The target is a transthyretin-like family protein from Chromadorea.

Target sequence: MKTTCLLIALVGTVQCMREQAVGVEGTLLCGDKPAANVRVALWDEDDGPDPDDKLQEGRTDSSGKFKLSGSTKELTNIDPVFKVYHDCDDSIKPGQRKVRFRIPSQYITSGTTPKKFFNIGTINLEIGFAKEDRELLS

Starting antibody Fv, with its heavy chain (HC) and light chain (LC) each numbered sequentially: VH: EVQLVQSGAEVKKPGSSVKVSCKASGGTFSDFTISWVRQAPGQGLEWMGVINPKKGQANYAQKFQGRVTITADESTSTAYMELSSLRSEDTAVYYCARRERDSNDFHSWGQGTLVTVSS VL: NFMLTQPHSVSESPGKTVTISCTRSSGSNGALDVQWYQQRPGSAPTTVIYEDDLRASGVPDRFSGSIDSSSNSASLTISGLKTEDEADYYCQSYDKSLKSNVFGGGTKLTVL

All structures here are modeled, and every effect on binding is a computed estimate that has not been tested in the lab.

The first step, HC N59->L/LC L32->S, is predicted to weaken binding. In the starting design, HC N59 in CDR-H2 rests against target P49 and hydrogen bonds to target D50, while LC L32 in CDR-L1 only grazes target K54. A leucine side chain cannot make that hydrogen bond, which may be the cost, but the variant cannot be placed reliably enough to tell. The starting design remains the current lead.

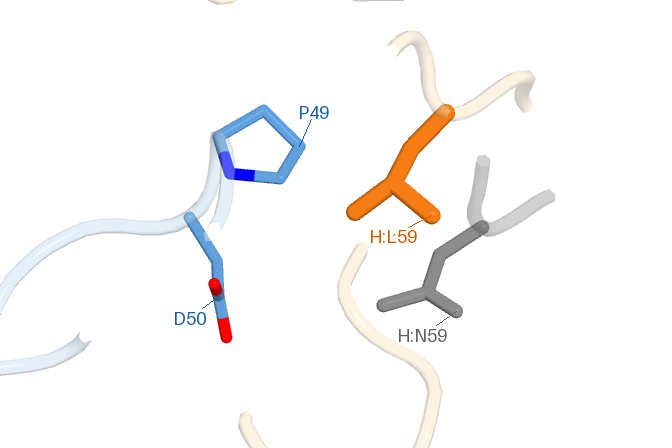
HC N59->L beside target P49 and D50, with the old side chain in gray, the new one in orange and target residues in blue. Only one of the repeated predictions is pictured each time, with dashes for its possible hydrogen bonds; some don't hold up in repeat predictions, and the text doesn't count them.

HC T33->P/LC A31->P is expected to enhance affinity. HC P33 in CDR-H1 keeps threonine's contact with target P49, and LC P31 in CDR-L1 reaches target L55 as well as K54. Proline offers a compact nonpolar surface and may steady these loops, though neither substitution is tested alone. Elsewhere, HC D102 gains a salt bridge to target K83. Both prolines are carried forward.

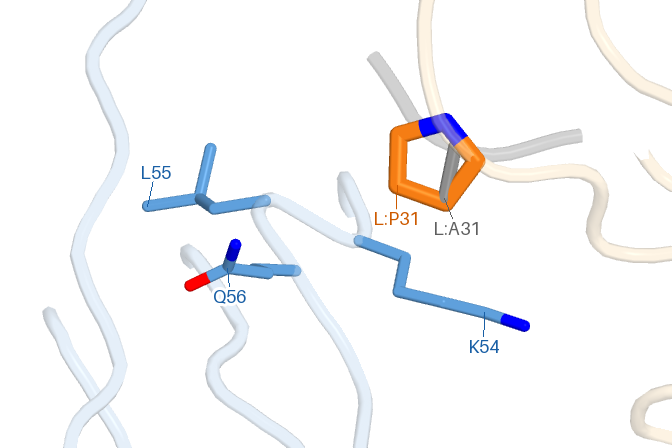
LC A31->P with target K54, L55 and Q56.

Next comes LC Y50->M/LC A56->L, which ranks worse than the current lead and is dropped. The framework tyrosine lies against target E135 and hydrogen bonds to it, whereas methionine finds no stable partner. LC position 56 only brushes target L136 with either side chain. Losing the tyrosine's ring and hydroxyl is a plausible cause, and nearby LC contacts with the target's C-terminal tail go too.

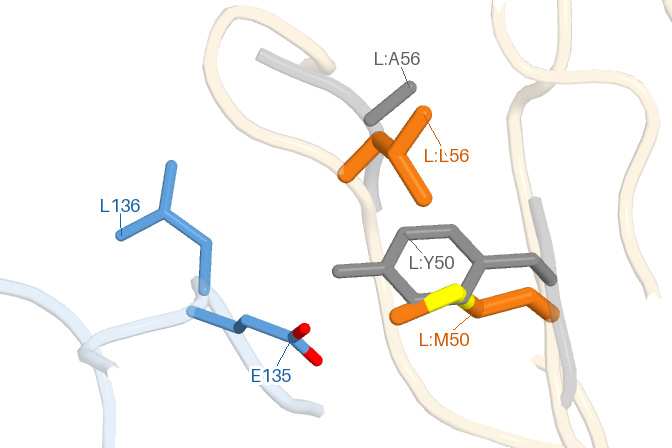
LC Y50->M/LC A56->L near target E135 and L136.

With HC N52->D/LC K99->Q, predicted binding is about unchanged, so the current lead stays. HC D52 still touches target P49 but gives up asparagine's contact with target G48 and its hydrogen bond to the target D47 backbone. In CDR-L3, glutamine turns a glancing contact with target D50 into a hydrogen bond. The gain and the losses may offset each other.

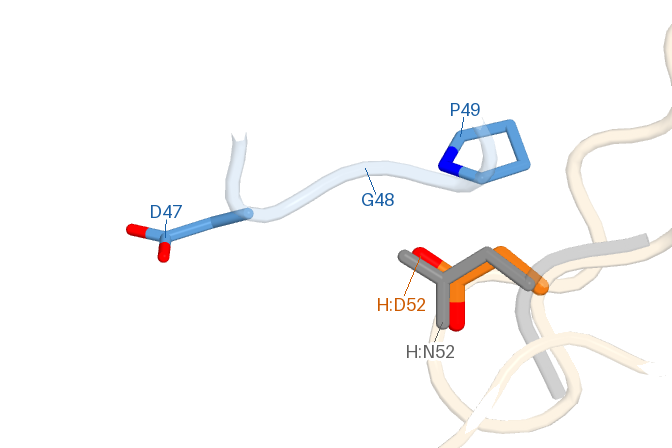
HC N52->D alongside target D47, G48 and P49.

HC Q57->R/LC K96->Q is expected to reduce affinity and is not kept. LC K96 in CDR-L3 forms salt bridges with target D53 and E74, which neutral glutamine cannot replace. HC R57 also sits more loosely against target P49 than glutamine does. Removing a positive charge from an acidic patch looks costly, although either substitution could contribute.

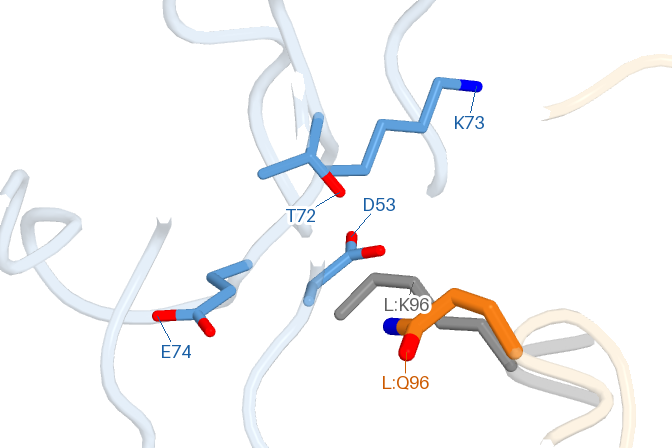
LC K96->Q with target D53, T72, K73 and E74.

The pair HC P33->Q/HC K55->N ranks far worse and is discarded. HC Q33 stays against target P49 and even adds a hydrogen bond to the target G48 backbone, but HC N55 loses lysine's salt bridge to target D47. These contacts alone do not explain so large a drop. Proline's hold on the shape of CDR-H1 may be part of it.

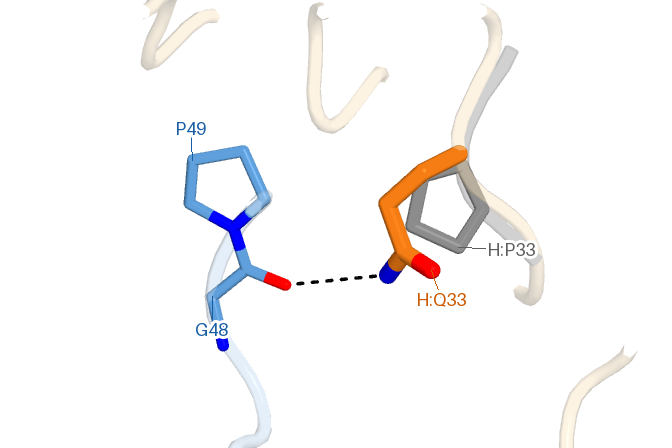
HC P33->Q next to target G48 and P49.

HC R99->F/LC Y94->H is predicted to weaken binding. In CDR-H3, phenylalanine trades arginine's salt bridge with target D52 for contact with target P51. LC H94 also touches P51, but leaves target D50 and hydrogen bonds to target D53. Meanwhile HC R101 gains polar contacts and HC D102 loses salt bridges, suggesting that CDR-H3 resettles less favorably. The current lead stands.

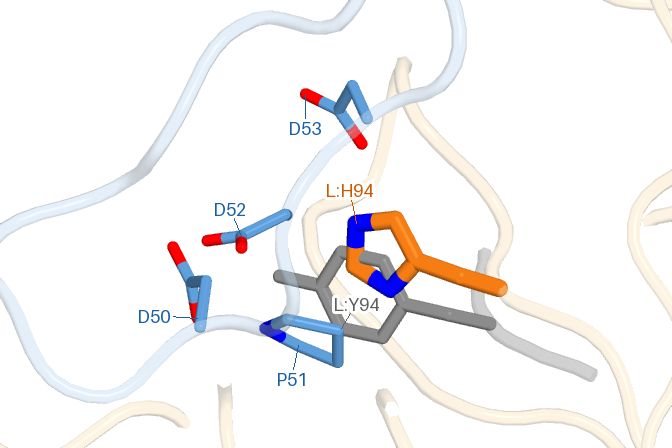
LC Y94->H beside target D50, P51, D52 and D53.

The next step, HC Q57->R/LC D53->S, ranks worse and is set aside. Arginine again loosens the contact with target P49. In CDR-L2, serine replaces a salt bridge to target R39 with a hydrogen bond and lets go of target L137 and S138. HC R57 has now appeared in two poorer designs, which casts suspicion on it without isolating it.

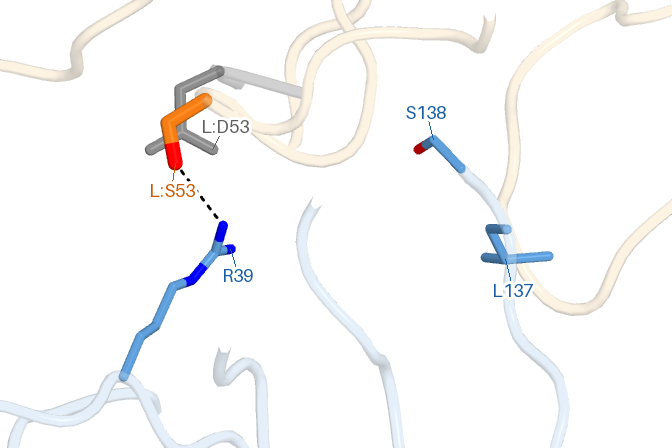
LC D53->S with target R39, L137 and S138.

HC K55->S/HC D102->N leaves expected affinity about the same, and neither is adopted. HC D102 in CDR-H3 sits among mixed charges, attracted by target K83, K98 and R100 but close to target E45, D133 and E135. Asparagine removes attraction and repulsion together, perhaps evenly. HC S55 loses the salt bridge to target D47 with no obvious penalty, hinting that the earlier large drop owed more to replacing HC P33.

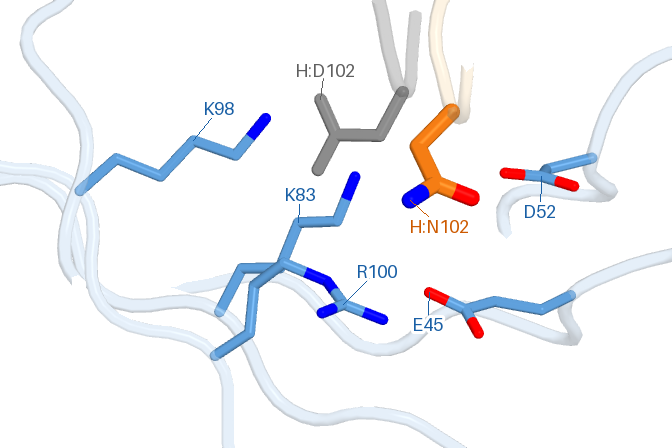
HC D102->N among target E45, D52, K83, K98 and R100.

HC Q57->E/LC Y94->S is predicted to strengthen binding, and this design becomes the current lead. Glutamate preserves the contact with target P49, while the small serine keeps target P51 and releases D50. Those local changes do not explain the gain. A shift in the overall fit might: salt bridges form from LC D52 to target R39 and from LC K96 to target D44, as contacts with target L137 and S138 fall away.

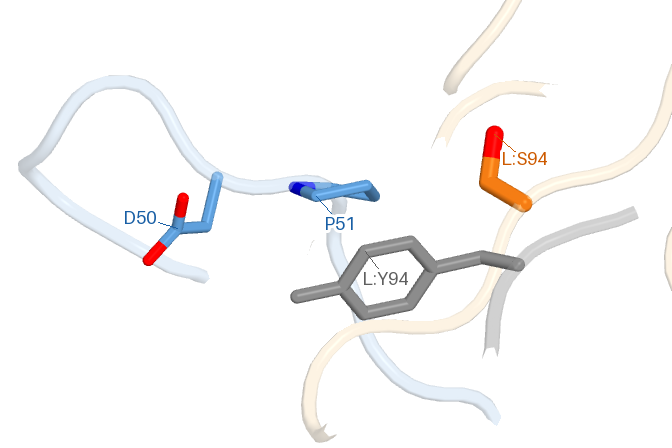
LC Y94->S near target D50 and P51.

After HC E57->A/HC D102->Y, the design ranks about level with the current lead, which is retained. Alanine still meets target P49, so a negative charge at HC position 57 may be unnecessary. HC Y102 keeps the backbone hydrogen bonds to target K83 and K98 and still leans on target R100. It sheds both the salt bridge to R100 and the repulsion from target E45, possibly another even trade.

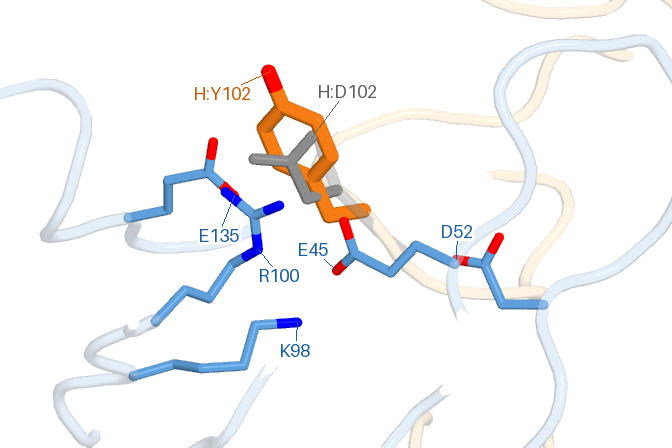
HC D102->Y with target E45, D52, K98, R100 and E135.

HC N104->K/LC D33->R is expected to reduce affinity sharply and is rejected. In the current lead, HC N104 nestles against target P51 and D52 and hydrogen bonds to the latter's backbone, while LC D33 lies against target W43. The variant has no reliable modeled placement, so its contacts are unknown. Two long, positive side chains may simply crowd a region suited to short ones.

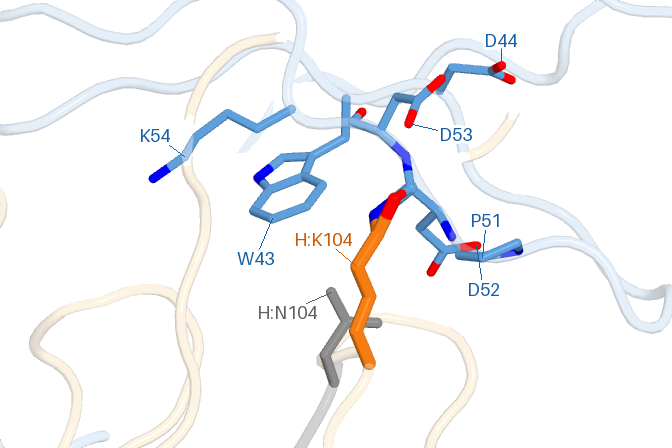
HC N104->K with target W43, D44 and P51 through K54.

HC D102->W/LC L54->N ranks worse, leaving the current lead in place. Tryptophan stays against target R100 but loses the salt bridge to it and the backbone hydrogen bond to target K98. LC L54 in CDR-L2 fits against target Y85, Q96 and K98, whereas asparagine only skims that area. Since HC position 102 has tolerated other replacements, the lost leucine contacts are a reasonable suspect, though tryptophan's bulk could also matter.

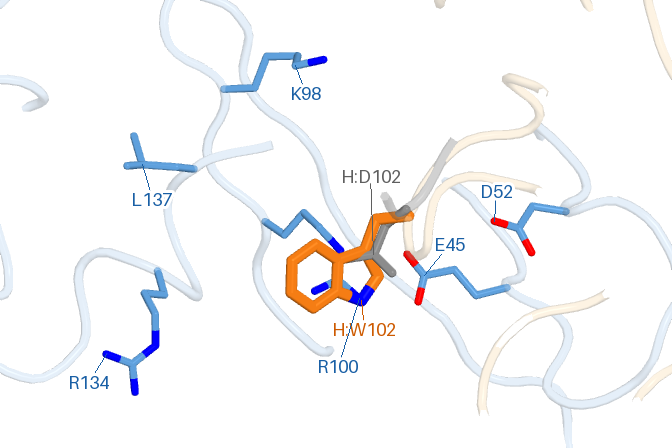
HC D102->W among target E45, D52, K98, R100, R134 and L137.

HC N52->D/LC D53->S is expected to enhance affinity, and both are kept. HC D52 holds its contacts with target G48 and P49 but loses the hydrogen bond to the target D47 backbone, which HC K55 now supplies. LC S53 again swaps the salt bridge with target R39 for a hydrogen bond, but this time has no tail contacts to lose. The contacts give no clear reason for the gain. Each substitution appeared earlier in a pair that brought no improvement, so partner and background seem to matter.

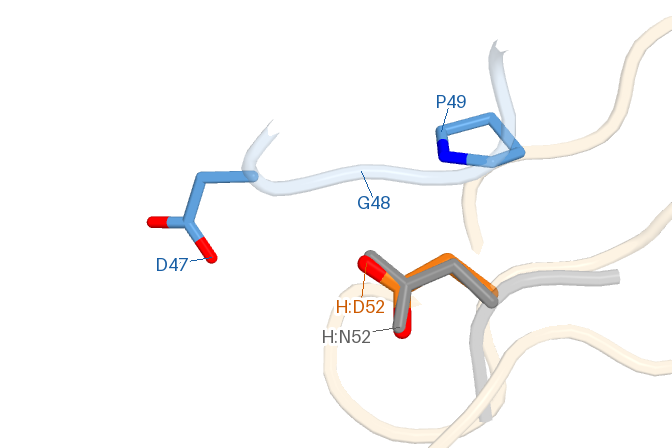
HC N52->D beside target D47, G48 and P49.

That design is the best overall and ranks far better than the start, with a confidently predicted interface. It carries HC T33->P/N52->D/Q57->E and LC A31->P/D53->S/Y94->S.

Final sequence: VH: EVQLVQSGAEVKKPGSSVKVSCKASGGTFSDFPISWVRQAPGQGLEWMGVIDPKKGEANYAQKFQGRVTITADESTSTAYMELSSLRSEDTAVYYCARRERDSNDFHSWGQGTLVTVSS VL: NFMLTQPHSVSESPGKTVTISCTRSSGSNGPLDVQWYQQRPGSAPTTVIYEDSLRASGVPDRFSGSIDSSSNSASLTISGLKTEDEADYYCQSSDKSLKSNVFGGGTKLTVL

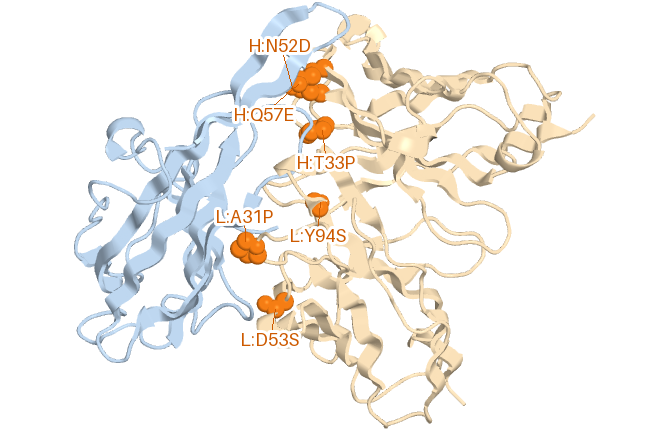
The whole final complex, with the target in pale blue, the binder in pale orange and side chains that differ from the start as orange spheres.

The predictions favor a binder that fits closely around P49 and P51 in the target's acidic loop and answers the surrounding charges. HC P33, V50, D52 and E57 cradle target P49, while the small polar HC N104 and LC S94 meet target P51. Positive side chains at HC K55, HC R99, LC K96 and LC K99 pair with nearby target acids, and HC N59 donates a hydrogen bond to target D50.

On the target's strands, the preferred charge reverses. Acidic LC E51 pairs with target K83 and K98, and LC D52 with target R39 and K54. Nonpolar LC P31 covers target K54 and L55, LC L54 covers target Y85, and the short LC D33 fits against target W43. HC positions 55 and 102 appear fairly forgiving.

Because substitutions come in pairs, the warnings are tentative. The models disfavor long positive residues at HC 104 and LC 33, arginine at HC 57, and removing the proline at HC 33. They also argue for keeping the charges of HC R99 and LC K96, the hydrogen bond donor at HC 59, and the side chains of LC Y50 and L54.